Substitutions in a nanobody modeled against a TlpA family protein disulfide reductase

The target was a TlpA family protein disulfide reductase from an Anaerolineales bacterium: MVLNFWASWCKPCEQEAAELEEAWKFYEADDEVVFLGADYVDTEPEARAYLKKYGITFSNGPDMGTKISQMFRIRGVPETYFIDQNGVLYFVKIGPFVSVDEIKSIVAQKLP

The starting nanobody, numbered sequentially along its chain, was: QVQLQESGGGLVQAGGSLRLSCAASGTTSTILLMGWYRQAPGKEREFVATIIITGTTDYADSVKGRFTISRDNAKNTVYLQMNSLKPEDTAVYYCAVYAFGGGSYDYWGQGTQVTVSS

Computed backbone of the complex, before any changes:
């Protein structure tokens, strides 16, 4: 699982949006890989506009009351958590990805 | 839509133990967060315990050291082991989950009664 914390007001999140979507498109036919976005401290209209602007197609939702962010102890956005099939957190990216290959290499570490 | 089924409630004497279970079904999405809440008669629903997919837990102060939350990710099931039960633990216990896939984040069970007699 790839869990991305983001917000529509987050400029570094915009830098990685295309890379995340491209990586998702590469894996979307693979039932063993899921991408999820958690919208951090944002409004629904602004979050929807962000997803439309960057053509994001993987599943997203608001982190209501910051419940998810607090349990993951995030420091801010963007942060991306890589969790294997057994629920083991094996990689955390603080800040934006610089390439699609960076994302793919991390996902590939735990693919069968 | 996520469907939640609690079980394991009942009547127990003070100092006794119960184990609650809650199985989630009706989703292909990953369940990030699962938890337990309780509501005693005439009181507001209160937080008991929560666990995320990676195993990190959080507890209300009133249950720390007595209650243990755990989850089985393969079964989408959360458990609450309740030890050293007190009369003040008497409540309806609700399972709650956060899951993508249905456009809603908070899903709740119907609740299971726990009654602790003196």
């Amino acid at each position: 699982m790839v869990l991305n914390f983001w917000a529509s007001w987050c400029k570094p999140c915009e830098q990685e949006a295309a890379e995340l979507e491209e990586a998702w498109k590469f894996y979307e036919a693979d039932d063993e890989v899921v991408f999820l976005g958690a919208d951090y401290v944002d409004t629904e209209p602004e979050a929807r506009a962000y997803l439309k602007k960057y053509g994001i197609t993987f599943s997203n939702g608001p982190d209501m009351g910051t419940k998810i962010s607090q349990m993951f102890r995030i420091r801010g956005v963007p942060e991306t958590y890589f969790i294997d099939q057994n629920g083991v957190l094996y990689f955390v990216k603080i800040g934006p990805f610089v390439s699609v290959d960076e994302i793919k290499s991390i996902v590939a570490q735990k693919l069968p | 839509q996520v469907q939640l089924q609690e079980s394991g409630g009942g009547l127990v004497q003070a100092g006794g133990s119960l184990r609650l279970s809650c199985a989630a079904s009706g989703t292909t999405s990953t369940i990030l967060l699962m938890g337990w809440y309780r509501q005693a008669p005439g009181k507001e629903r209160e937080f008991v315990a929560t666990i995320i997919i990676t195993g990190t837990t959080d507890y209300a102060d009133s249950v720390k050291g007595r209650f243990t939350i755990s989850r089985d990710n393969a079964k989408n099931t959360v458990y609450l082991q309740m030890n050293s039960l007190k009369p003040e633990d008497t409540a309806v216990y609700y399972c709650a989950v956060y899951a993508f896939g249905g456009g809603s984040y908070d899903y709740w069970g119907q609740g299971t009664q726990v009654t602790v007699s003196s």

All structures and effects on binding described here were computed, and none was tested by experiment.

In the first round, the binder substitutions F100N and Y105Q were strongly disfavored by the calculation relative to the starting baseline. In CDR3, F100 had rested on target L36, G37, N60 and G61, and Y105 on target G61 and P62. The variant could not be placed reliably. Glycine leaves the backbone accessible to a flat ring, and the smaller, polar amides probably covered this surface poorly.

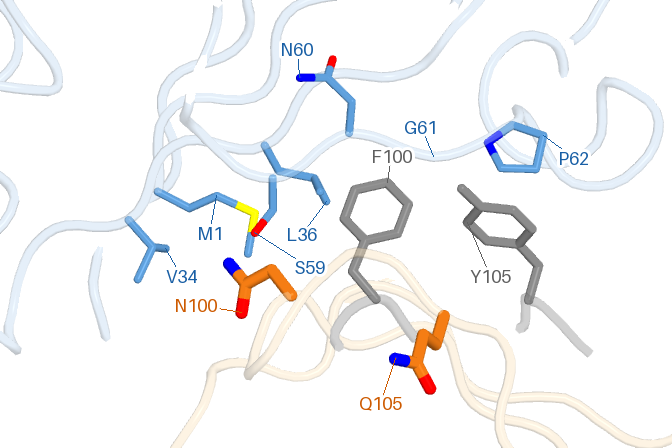
F100N and Y105Q are shown near target L36, N60, G61 and P62, with old side chains in gray, new ones in orange and target residues in blue. Dashes in these pictures mark polar contacts in a single prediction; the description keeps to bonds found in a majority of the models.

The second round combined I52W and I53V in CDR2, and predicted binding was much weaker. Binder I52 had contacted target M71 and F72, while I53 had met target M1. No dependable binding arrangement emerged. Tryptophan may have been too bulky, although its effect could not be separated from the shortening at position 53.

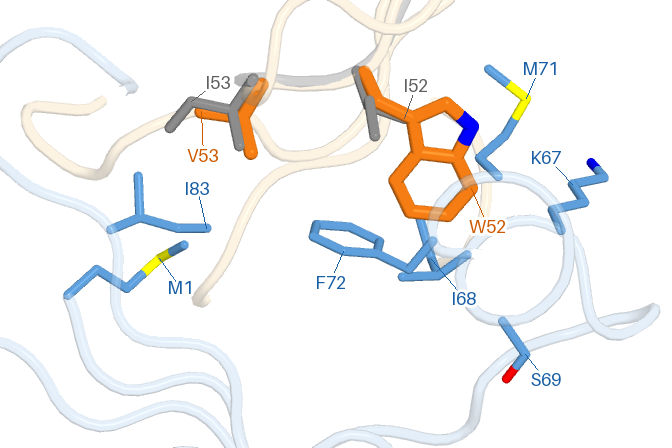
I52W and I53V are overlaid on the earlier pose, near target M1, M71 and F72.

With L33F, T56M and Y105V in round three, predicted affinity decreased sharply. Binder L33 had lain against target K67, T56 had grazed target M71, and Y105 had covered target G61 and P62. The variant's position was uncertain, leaving both added bulk and loss of the tyrosine ring as possible causes.

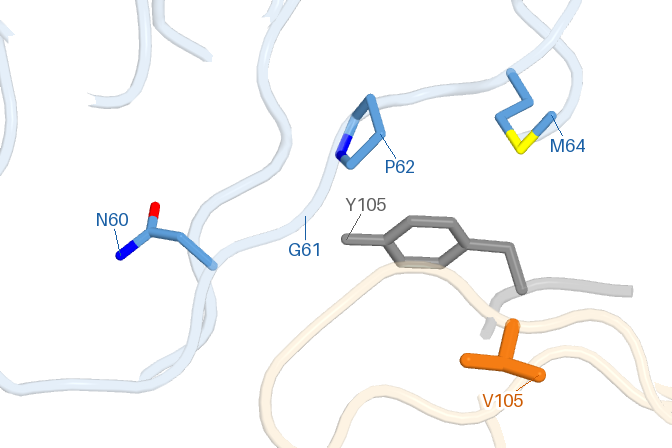
Y105V is shown beside target N60, G61, P62 and M64.

Round four introduced L32A and F100T, which made the nanobody far less likely to bind, by the model. L32 in CDR1 had reached the hydrophobic target residues M1, L3 and I68, and F100 had occupied the patch around target L36 and G61. Both substitutions removed nonpolar surface, which may explain why no convincing complex formed.

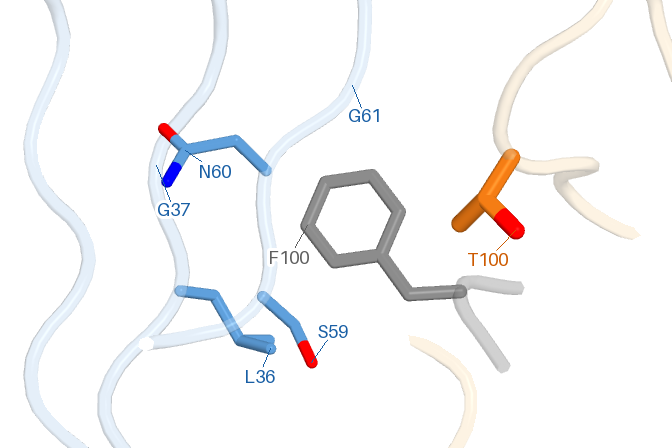
F100T is overlaid on the earlier pose, near target L36, G37, N60 and G61.

In round five, F100K alone was strongly disfavored by the calculation. The ring that had lain over target L36, G37, N60 and G61 became a flexible, charged chain, and the binder had no reliable placement. This isolated change suggested that lysine was a poor replacement for a flat, nonpolar face, in keeping with the earlier variants bearing polar residues here.

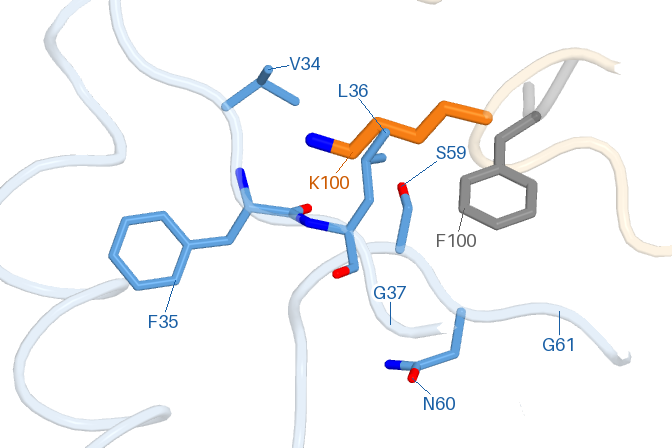
F100K is overlaid on the earlier pose, beside target L36, G37, N60 and G61.

L32W, I52M and T57M followed in round six, and predicted binding was far weaker. Binder L32 and I52 had fitted against the hydrophobic surface that included target L3, I68, M71 and F72, whereas T57 had only brushed M71. The new contacts could not be established. Crowding by tryptophan was plausible but was not tested separately.

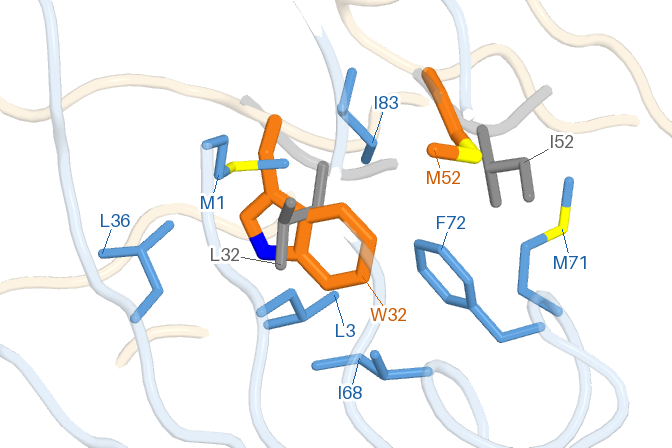
L32W and I52M are shown among target M1, L3, I68, M71 and F72.

Round seven tested D106T, and predicted affinity increased. Binder D106 had formed a salt bridge with target K67, whereas threonine made no persistent contact with the target. Binder L32 also lost its contact with target I68. These losses did not explain the gain. The variant replaced the starting sequence as the baseline.

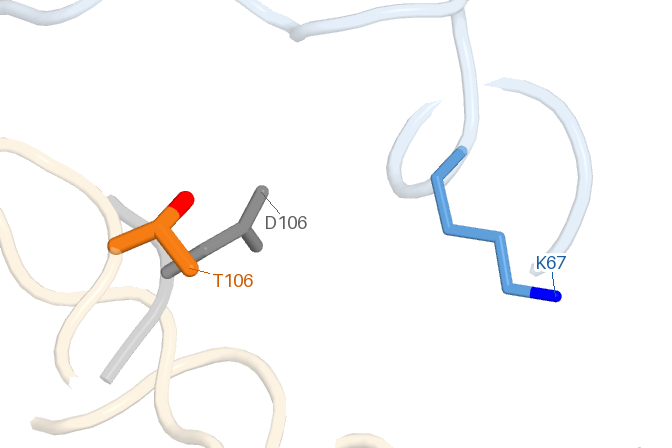
D106T is shown with target K67.

Round eight added L32I, T54I and Y98E, a combination favored by the calculation. Binder I32 kept the leucine's contacts with target L3 and L36 and exchanged M1 for I68. Where T54 had met only target I83, isoleucine also reached F72 and L89, suiting that nonpolar patch. Y98 had by then rested on target M64 and I68, and the negatively charged glutamate instead formed a salt bridge with target K67. Target M1 also gained a contact with binder I53 and lost one with T30. Both packing and charge pairing may have helped, and all three substitutions entered the baseline.

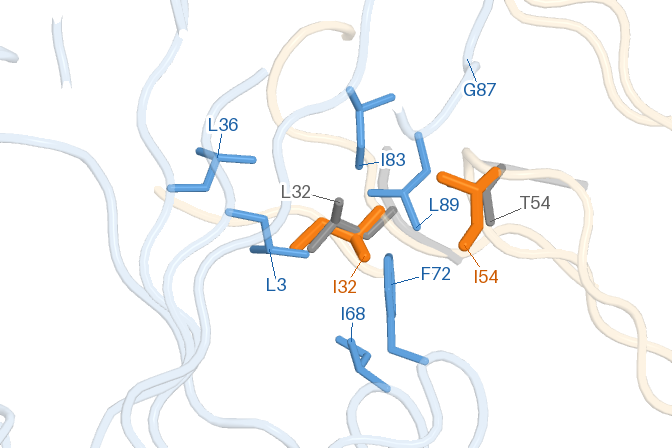
L32I and T54I are shown with target L3, L36, I68, F72, I83 and L89.

After I52L and D58Y in round nine, the model rated the nanobody much less likely to bind. Binder I52 had pressed against target M71 and F72, with D58 at the fringe of M71, and the variant found no well-defined position. Leucine preserved hydrophobicity, so its different branching or the bulk of the new tyrosine may have been responsible.

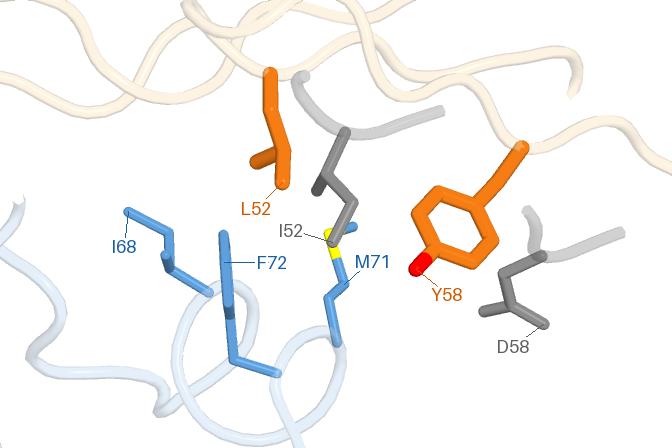
I52L and D58Y are shown near target I68, M71 and F72.

Round ten paired L33M with Y105N and left predicted affinity essentially unchanged. Binder M33 retained the contact with target K67 and added I68, while N105 kept target P62 but gave up G61. A gain at one site may have offset a loss at the other, or both may have mattered little. Neither substitution was retained.

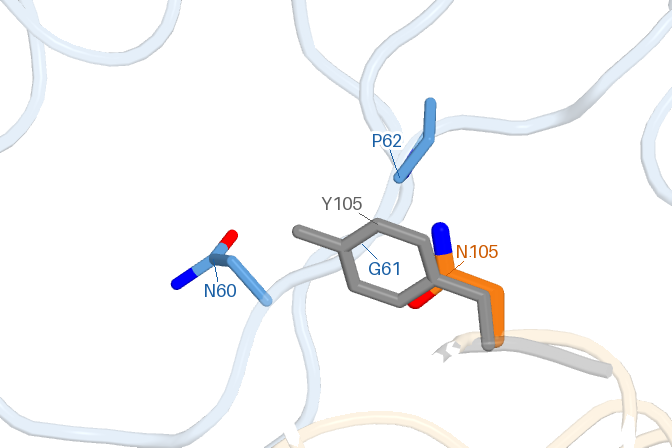
Y105N is shown beside target N60, G61 and P62.

The single substitution I54N, in round eleven, made predicted binding much weaker. Isoleucine had nestled among target F72, I83 and L89, and the asparagine variant could not be positioned with confidence. An amide is costly to bury without hydrogen-bonding partners, which probably made it unsuitable for this patch.

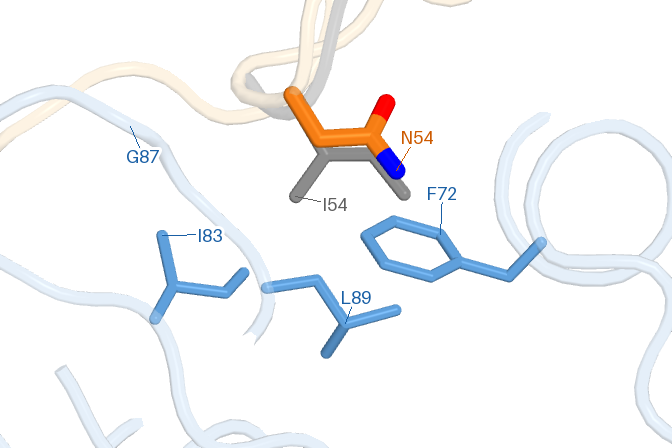
I54N is shown with target F72, I83, G87 and L89.

In round twelve, I54L and T57R together were heavily disfavored by the calculation. Binder L54 still contacted target F72, I83 and L89, and R57, like threonine, merely skimmed target M71. Elsewhere, binder L33 gained target I68 and binder T30 lost target L36. Such modest shifts did not account for so large a decline, and the baseline stood.

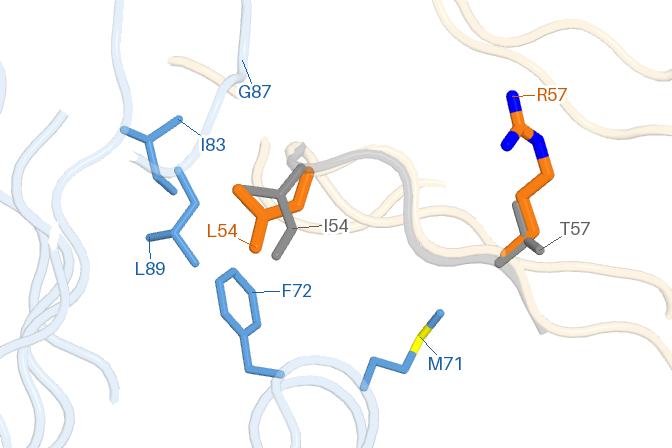
I54L and T57R are shown near target M71, F72, I83 and L89.

Round thirteen brought I53P and I54F, and predicted binding was stronger. Binder position 53 moved its contact from target M1 to I83. F54 preserved the packing against target F72, I83 and L89, and its backbone formed a hydrogen bond with that of target G87. Binder L33 additionally reached target I68 and M71. Proline may have restrained the loop while the ring filled the hydrophobic patch, but their contributions were not separated. Both were carried into the baseline.

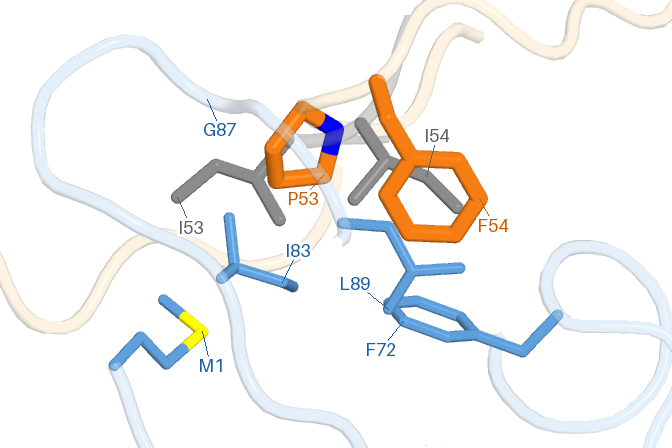
I53P and I54F are shown with target M1, F72, I83, G87 and L89.

With I51V, F54V and Y105V in round fourteen, predicted affinity decreased. Binder position 51 remained marginal to target M71. V54 still met target F72, I83 and L89 but lacked the hydrogen bond to G87, and V105 no longer held target G61 and P62. Binder P53 gained target M1, but I32 lost target F72, L33 lost target M71, and framework N73 lost a hydrogen bond to the backbone of target N86. Replacing the rings with short side chains may have loosened the wider interface.

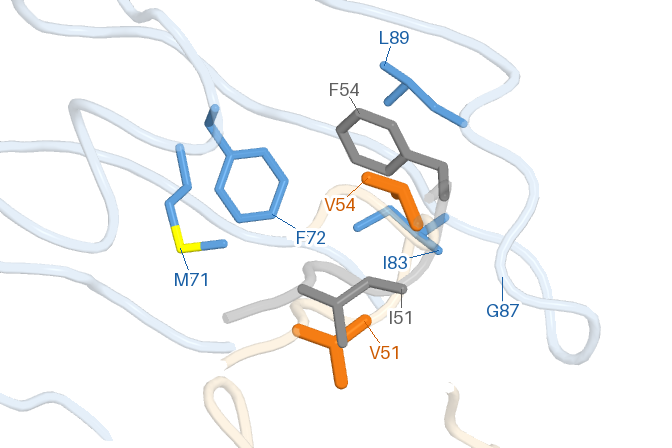
F54V and I51V are shown near target M71, F72, I83, G87 and L89.

I51T and Y105R, in round fifteen, left the nanobody far less likely to bind, by the model. T51 stayed at the edge of target M71, while R105 lost the tyrosine's contacts with target G61 and P62 and found no lasting alternative. The hydrogen bond from binder N73 to target N86 also disappeared. Arginine may have suited the site poorly, or the polar threonine may have disturbed the nanobody's own packing.

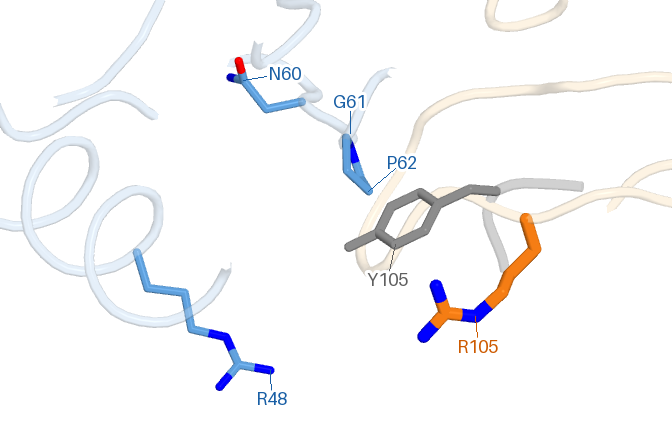
Y105R is shown with target R48, N60, G61 and P62.

Round sixteen combined L33Q, I51L and F54N, and predicted affinity fell steeply. Binder Q33 kept target K67 and I68 and formed a hydrogen bond to K67, but lost M71, as did L51, whose predecessor had only grazed it. N54 retained target F72 and I83 without the L89 contact or the G87 hydrogen bond. Binder I32 lost target L36 and F72, P53 shifted from target I83 to M1 and F72, and F100 gained target P62. The decline was consistent with the earlier result for asparagine at position 54, although the other substitutions could have contributed.

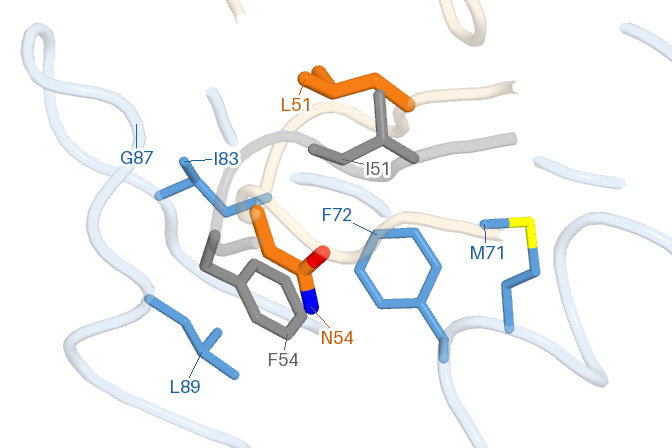
F54N and I51L are shown near target M71, F72, I83, G87 and L89.

The best design was therefore that of round thirteen, whose predicted binding was far stronger than at the start. It carried L32I, I53P, T54F, Y98E and D106T: QVQLQESGGGLVQAGGSLRLSCAASGTTSTIILMGWYRQAPGKEREFVATIIPFGTTDYADSVKGRFTISRDNAKNTVYLQMNSLKPEDTAVYYCAVEAFGGGSYTYWGQGTQVTVSS

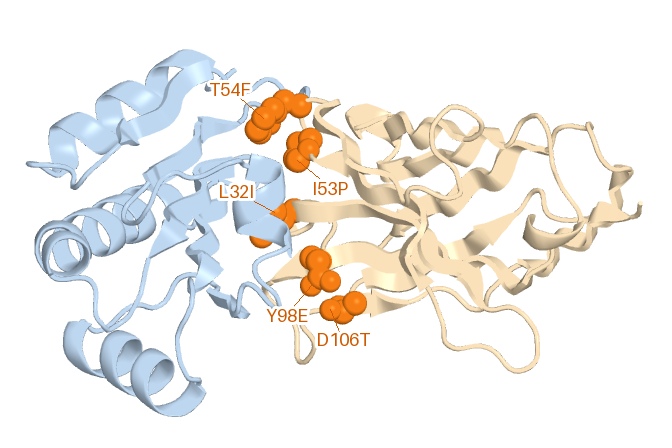
The final complex is shown with the target in pale blue, the binder in pale orange and the side chains that differ from the start as orange spheres.

Taken together, the predictions favored a largely hydrophobic binding surface. In CDR1, the aliphatic I32 covered target L3, L36, I68 and F72, and L33 lay against target K67, I68 and M71. In CDR2, the preferred arrangement placed I52 on target M71 and F72, P53 on target I83, and a large nonpolar residue, F54, among target F72, I83 and L89. In CDR3, the aromatic F100 and Y105 covered the surface around target G37, G61 and P62, although asparagine at 105 was tolerated alongside L33M. Polar contacts supplemented this packing: the acidic E98 paired with target K67, and the F54 backbone and N73 bonded to the target backbone at G87 and N86, respectively. At binder position 106, threonine was favored over aspartate despite the lost salt bridge.

The changes most clearly disfavored by the calculation were lysine at binder position 100 and asparagine at 54, each tested alone. Tryptophan or alanine at 32, replacements of I52, and valine or arginine at 105 appeared only in disfavored combinations, so the case for avoiding them was less direct.